The target is the DNA repair protein RecO from the Microgenomates group.

Target sequence: MNIYKSEGVVLKRSNFGEADRLVTIFTKHYGKLTFVAKGVRRVTSKKGGSLEIFNMISFLAAKGRGMDILTEAETIETFSGWRKNLEKVAAAYEICEILDKLTAEASEQKEVYEFLVSSLKKINETEENLLSAQIDSFGGNLLKLLGFWPKQKAFLPNFNVCLYIEQIIERGLKSKNFLKRCQSK

Starting binder sequence: HRFTKAEQRALREAVRALLLAIREERKRQGLPPLADTDIDAISSAFMYAETEEDLERMLGIFPRVVARH

Backbone model:
């Protein structure tokens, strides 16, 4: 049996069958992966609580024929300081959506993982009127880490990071708040 | 009064049900529906409401946050 372990941040989840979930995790050592998490919708499931969106977790997984199976999960960090602030929750969602749209599956990107974690922690310290600037900064720095940053355009004082991100992503971001913020600037 | 864990789970489920109803109404009106991840993120936040004051504050900004999505 091929079992491996890592850390990761839960980017998104969806229901799968009667009692299971598909969970997309940005992992520290293996990049962005989607797992089957069995039985996590049952009331008796202890790992279901660890697999909440945005949670940073330590996990074990088994290689599957298709998707890998998440076998154990343990919460490292819930980011509880901002969870009951819906403006900050929306910012976390936008950050995770940008990351998800710009990253490929199964490509090790340890620096991106560490940047994601630090960015989610920083939300707690960010005044609500500055959250938009933090999201823009996340997008620009992520592009630099991924090698998408256009060196010539970066010297232009009127460079619009948000429009550049949208041009890279063939489909528009699902978060309309990100696009509205770009257009209102 | 501080909410118990059972009460927080009930709040989450109530908000989730409301967001699903909003999604269905938006579909009926031809408006962009809420994505599954939006519903998950917003409803899960209510697991962190500790007091009635927390809940009141969160409900006060809830319509604005939902309208943005």
């Amino acid at each position: 049996m091929n079992i491996y372990k890592s850390e990761g941040v839960v980017l998104k989840r969806s229901n799968f069958g009667e009692a299971d979930r598909l969970v997309t995790i940005f992992t520290k050592h293996y990049g962005k992966l989607t797992f089957v998490a069995k039985g996590v919708r049952r009331v008796t499931s202890k790992k279901g609580g660890s697999l909440e969106i945005f949670n940073m977790i330590s996990f074990l997984a088994a290689k599957g024929r298709g998707m890998d199976i998440l076998t154990e999960a343990e919460t490292i960090e819930t980011f509880s300081g901002w969870r009951k602030n819906l403006e900050k929750v929306a910012a976390a969602y936008e950050i995770c959506e940008i990351l998800d749209k710009l990253t490929a599956e199964a490509s090790e990107q340890k620096e991106v993982y560490e940047f994601l974690v630090s960015s989610l922690k920083k939300i707690n310290e960010t005044e609500e009127n500055l959250l938009s600037a933090q999201i823009d900064s996340f997008g620009g720095n992520l592009l630099k880490l991924l090698g998408f940053w256009p060196k010539q355009k970066a010297f232009l004082p009127n460079f619009n990071v948000c429009l550049y991100i949208e041009q890279i992503i063939e489909r528009g971001l699902k978060s309309k708040n990100f696009l509205k913020r770009c257009q209102s600037k | 009064h501080r909410f118990t864990k059972a009460e927080q789970r009930a709040l989450r489920e109530a908000v989730r049900a409301l967001l699903l109803a909003i999604r269905e109404e938006r579909k009926r009106q031809g408006l962009p529906p809420l994505a599954d991840t939006d519903i998950d993120a917003i409803s899960s936040a209510f697991m962190y409401a500790e007091t009635e004051e927390d809940l009141e504050r969160m409900l006060g900004i809830f319509p604005r946050v939902v309208a943005r999505h």

Every structure and binding outcome here is a prediction from a modelled interface, not a measurement.

## Step 1: R68Y

Problem: In the binder's third helix, R68 forms a salt bridge with target E87 and rests against target N177. What is the predicted effect of R68Y on binding?

Solution: Negative, so the starting design remains the running best. The variant cannot be placed reliably on RecO. Tyrosine has no positive charge to offer E87, which may be the cost in this design.

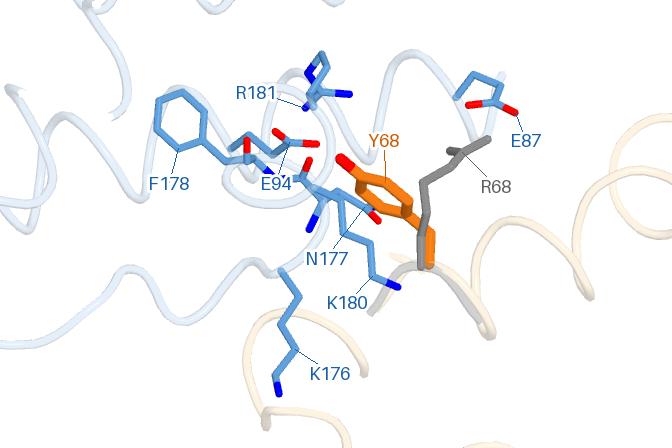
R68Y laid onto the earlier pose, with the old side chain gray, the new one orange and target residues, including E87 and N177, blue. Dashes in these pictures mark polar contacts in a single prediction; only those that persist from model to model count as bonds in the text.

## Step 2: H69Q

Problem: The binder's last residue, H69, lies just past helix 3, against target Y93. Is H69Q predicted to enhance binding?

Solution: Yes, greatly, and the variant becomes the running best. Q69 only grazes target A90, Y93 and N177, so new contacts do not explain the gain. Perhaps a flexible amide is easier to accommodate here than a ring.

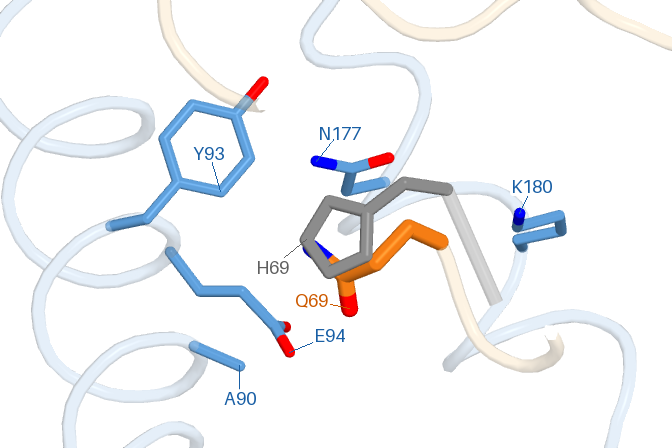
H69Q beside target A90, Y93 and N177.

## Step 3: A35V

Problem: A35, in the binder loop before helix 2, just brushes target Y93. Does the A35V variant lose predicted affinity?

Solution: Yes, and alanine stays. Valine makes no closer contact with Y93, but other residues shift: binder D38 gains a hydrogen bond to target Y93 and binder I61 meets target E87, while binder T37 and V65 leave target K12 and E87, respectively. The branched side chain may nudge the binder into a poorer fit.

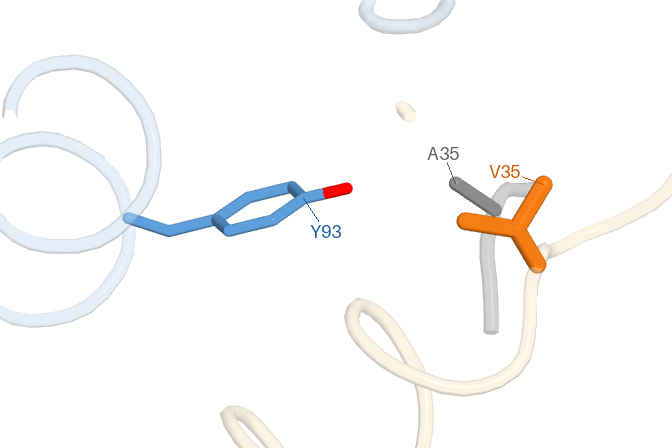
A35V next to target Y93.

## Step 4: T37N

Problem: T37, in binder helix 2, sits against target K12 and Y93. Would T37N be expected to bind better or worse than the running best?

Solution: Worse, so the swap is dropped. N37 still reaches K12 but loses Y93. Threonine's methyl group probably suits the aromatic ring better than a polar amide does.

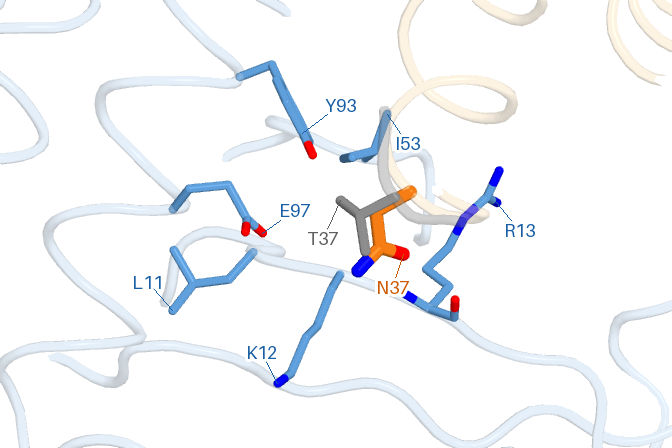
T37N among target residues including K12, R13 and Y93.

## Step 5: R26Y and D54E

Problem: Binder R26, in helix 1, has no lasting contact with RecO. Binder D54, in helix 3, lies against target K84 and forms a salt bridge with it. What is the predicted effect of R26Y with D54E?

Solution: Strongly negative, and neither is kept. Y26 stays off the target and E54 retains the interactions with K84, so the contacts do not explain the drop or show which swap causes it.

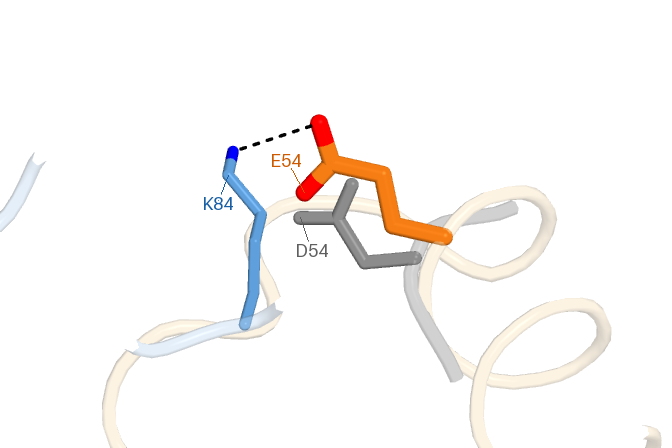
D54E beside target K84.

## Step 6: F46L and R68K

Problem: F46, in binder helix 2, presses on target L86, while binder R68 pairs with target E87. Do F46L and R68K together enhance modelled binding?

Solution: No, they reduce it sharply, and both are discarded. No dependable complex emerges. Although both swaps are conservative, leucine may fill less space beside L86, or lysine may pair less well with E87.

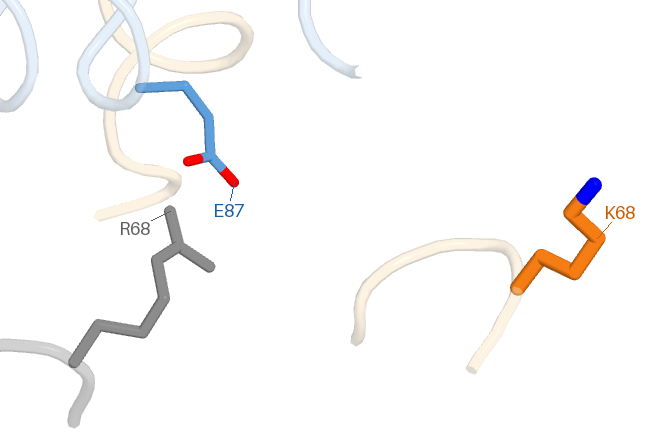
R68K overlaid on the earlier pose, near target E87.

## Step 7: M58L and V65E

Problem: In binder helix 3, M58 touches target K84 and L86, and V65 touches target L86 and E87. Does a variant with M58L and V65E lose predicted affinity?

Solution: Yes, a great deal, and the running best stands. The variant's position on RecO is uncertain. Glutamate would bring a negative charge beside nonpolar L86 and acidic E87, a plausible penalty, but losing the flexible methionine could also contribute.

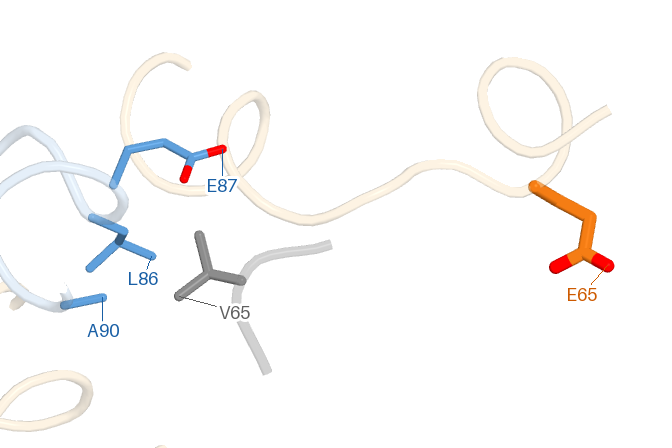
V65E set on the earlier pose, with target L86, E87 and A90.

## Step 8: D40A

Problem: D40, in binder helix 2, makes a salt bridge with target R13. Would D40A bind better or worse than the running best in the model?

Solution: Far worse, so aspartate remains. The prediction settles on no clear binding arrangement. Alanine suits a helix but cannot pair with arginine, which suggests that the charge matters here.

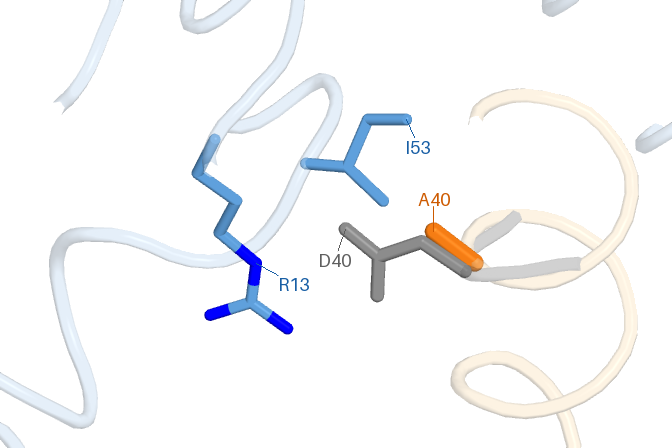
D40A superimposed on the earlier pose, near target R13 and I53.

## Step 9: A45D

Problem: A45, in binder helix 2, lightly contacts target R83, L86 and V89. What does A45D do to predicted binding?

Solution: The effect is strongly negative, and alanine is retained. There is no trustworthy model of the new contacts. Despite the nearby arginine, this spot may be too cramped and nonpolar for aspartate, which is costly to remove from water.

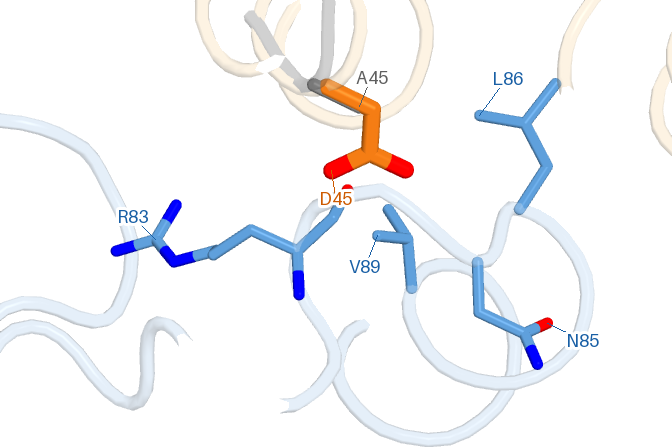
A45D laid onto the earlier pose, among target R83, N85, L86 and V89.

## Step 10: A49V

Problem: A49, in the binder loop between helices 2 and 3, skims target K84. Does A49V enhance computed binding?

Solution: No, it weakens it greatly and is left behind. The variant has no well-defined place on the target. One possibility is that valine, which branches close to the backbone, distorts the turn between the helices.

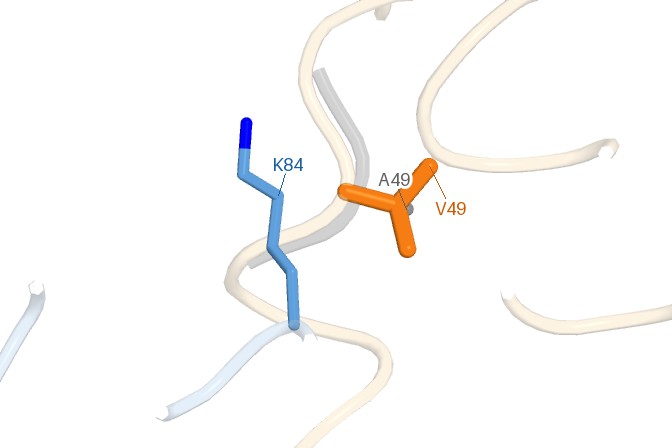
A49V overlaid on the earlier pose, beside target K84.

## Step 11: E50Q

Problem: In the same binder loop, E50 forms a salt bridge with target K84. Is E50Q expected to lose affinity?

Solution: Yes, by a wide margin, so glutamate stays. The modelled complex is too uncertain to read. Because glutamine keeps nearly the same shape while removing the charge, lost attraction to K84 is the likely cause.

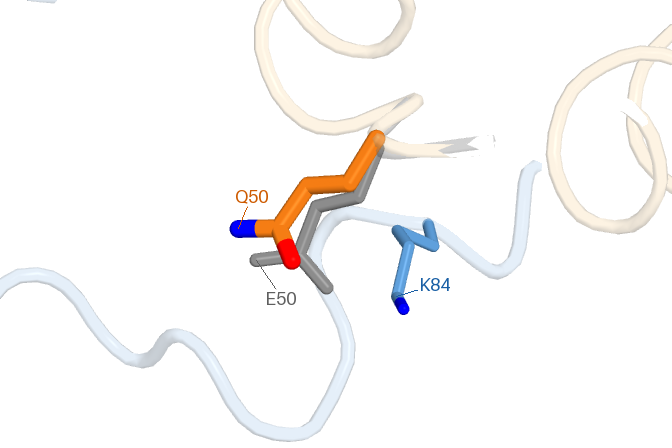
E50Q placed on the earlier pose, with target K84.

## Step 12: D54Y

Problem: Binder D54 also pairs its charge with target K84 and rests against it. Would D54Y be predicted to bind better or worse than the running best?

Solution: Much worse, and the swap is set aside. No reliable placement is found. Tyrosine removes the charge and adds bulk. Size may matter as well as charge, since the D54E variant also fares badly, although R26Y clouds that comparison.

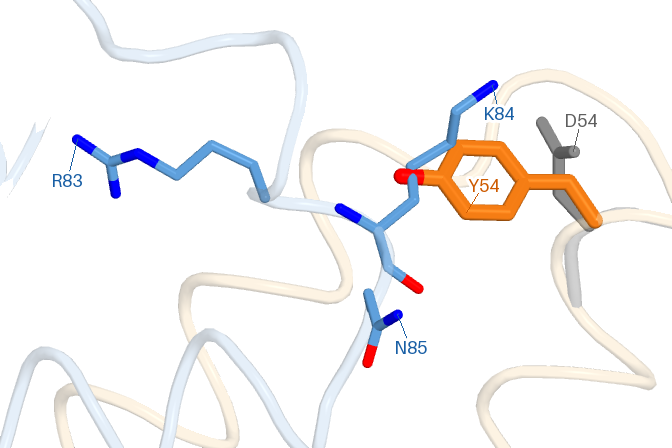
D54Y superimposed on the earlier pose, near target R83, K84 and N85.

## Step 13: A67I

Problem: A67, in binder helix 3, makes no consistent contact with RecO. What is the modelled effect of A67I on binding?

Solution: Negative, leaving the running best unchanged. I67 does not engage the target either, but its neighbour R68 trades the salt bridge with target E87 for contact with target A90. The added bulk may act indirectly, by repositioning the end of the helix.

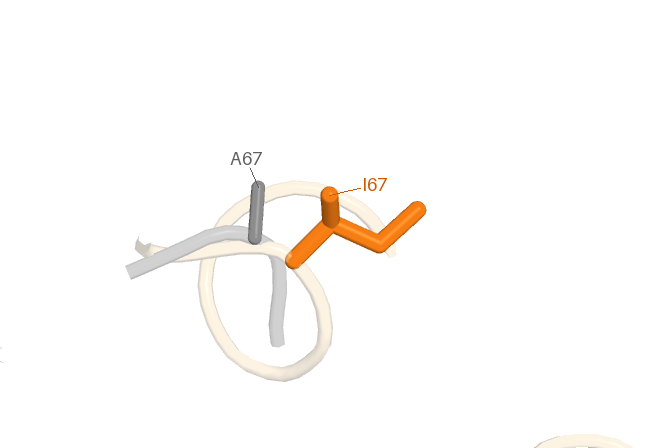
A67I, with no target residue close enough to draw.

## Step 14: R64G

Problem: R64, in binder helix 3, is salt-bridged to target E87. Does R64G enhance predicted binding?

Solution: No, it reduces it severely, and arginine is kept. How this variant would sit on RecO is unclear. Glycine removes the charged side chain and tends to loosen helices, and either effect could be responsible.

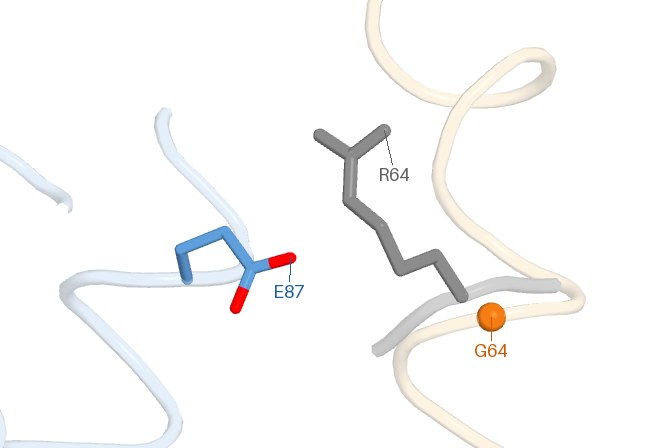
R64G near target E87.

## Step 15: A45M and V65Y

Problem: Binder A45 lies just within reach of target R83, L86 and V89, and binder V65 leans on target L86 and E87. Do A45M and V65Y together cost predicted affinity?

Solution: Yes, heavily, and neither is carried forward. The model yields no convincing complex. Both swaps add bulk around L86, so crowding is plausible, though their effects cannot be separated.

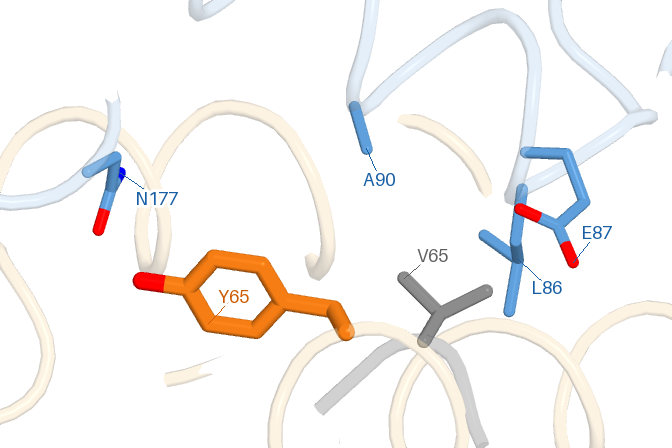
V65Y laid onto the earlier pose, with target L86, E87, A90 and N177.

## Step 16: D38F and I61Q

Problem: D38, in binder helix 2, lies against target Y93, and I61, in binder helix 3, against target L86. Would a variant with D38F and I61Q be expected to bind better or worse than the running best?

Solution: Better, and both swaps join H69Q in the running best. F38 stays against Y93. Q61 touches target N85 and L86, and hydrogen-bonds to target N85, E128 and the L86 backbone. Elsewhere, binder I42 meets L86, and binder R12 is no longer near the like-charged target R13. An aromatic partner for Y93 and an amide that both donates and accepts hydrogen bonds could each help, but the credit belongs to the pair.

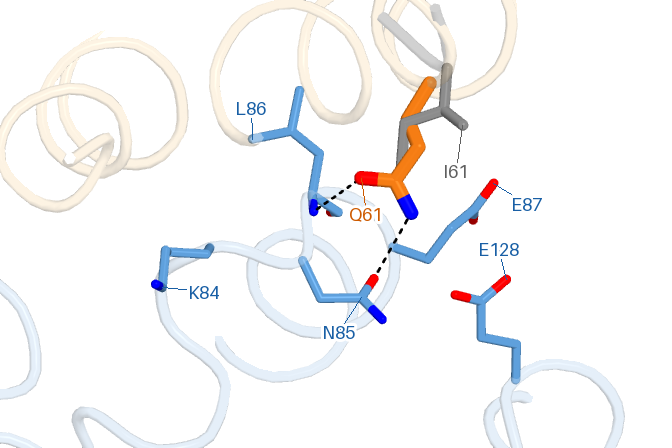
I61Q among target residues including N85, L86 and E128.

## Step 17: F62V and R68Y

Problem: In binder helix 3, F62 rests on target L86, while R68 pairs with target E87 and touches target N177. What is the predicted effect of F62V with R68Y?

Solution: About neutral, so the running best holds. V62 scarcely reaches L86, and Y68 only brushes N177. Binder R64 and V65 gain contact with target E87 and A90, respectively, while binder A45 slips from target V89 and binder Q61 loses its hydrogen bond to target E128. These changes may offset one another. R68Y alone ranks worse in step 1, so its cost seems to depend on the surrounding sequence.

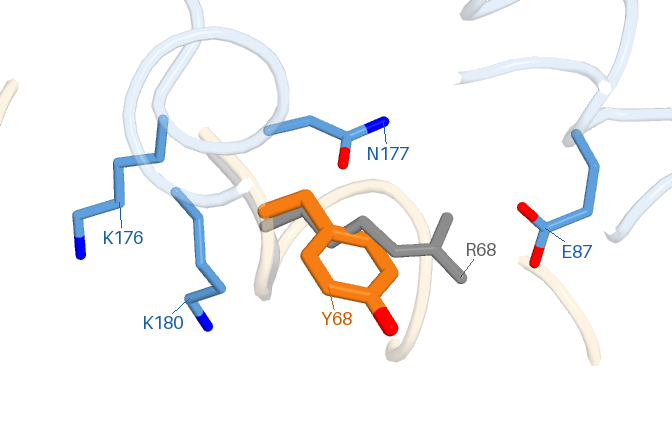
R68Y with target E87, K176, N177 and K180.

## What RecO wants from a binder

The overall best carries D38F, I61Q and H69Q, and is predicted to bind far better than the starting design.

Its sequence: HRFTKAEQRALREAVRALLLAIREERKRQGLPPLADTFIDAISSAFMYAETEEDLERMLGQFPRVVARQ

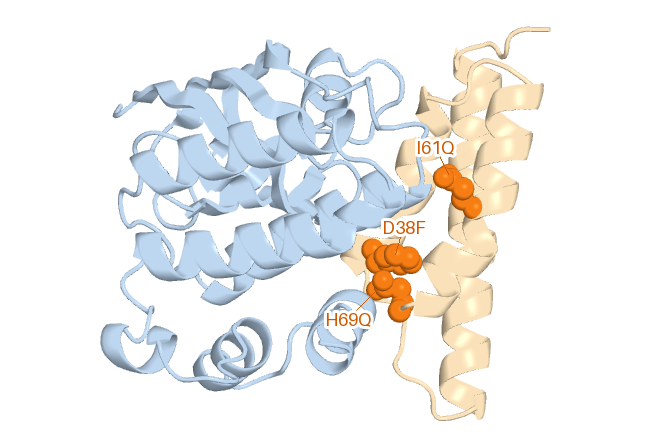
The whole final complex, with the target pale blue, the binder pale orange and the side chains changed by D38F, I61Q and H69Q as orange spheres.

The predictions favor an interface carried by binder helices 2 and 3, with nonpolar I42, F46, M58, F62 and V65 gathered around target L86. Around that patch they favor complementary charges: binder D40 for target R13, binder E50 and D54 for target K84, and binder R64 for target E87. Binder R68 also pairs with E87, though it and F62 can be replaced together in the best design with little predicted change.

Near target Y93, the models prefer threonine at binder position 37 and glutamine at 69. They also favor aromatic F38 combined with hydrogen-bonding Q61 in the binder.

They argue against removing the charges at binder positions 40, 50, 54 and 64, and against enlarging the alanines at 35, 45, 49 and 67, even where these hardly meet the target. Acidic or bulky residues at binder position 65 also look unfavorable, though that evidence comes only from paired swaps.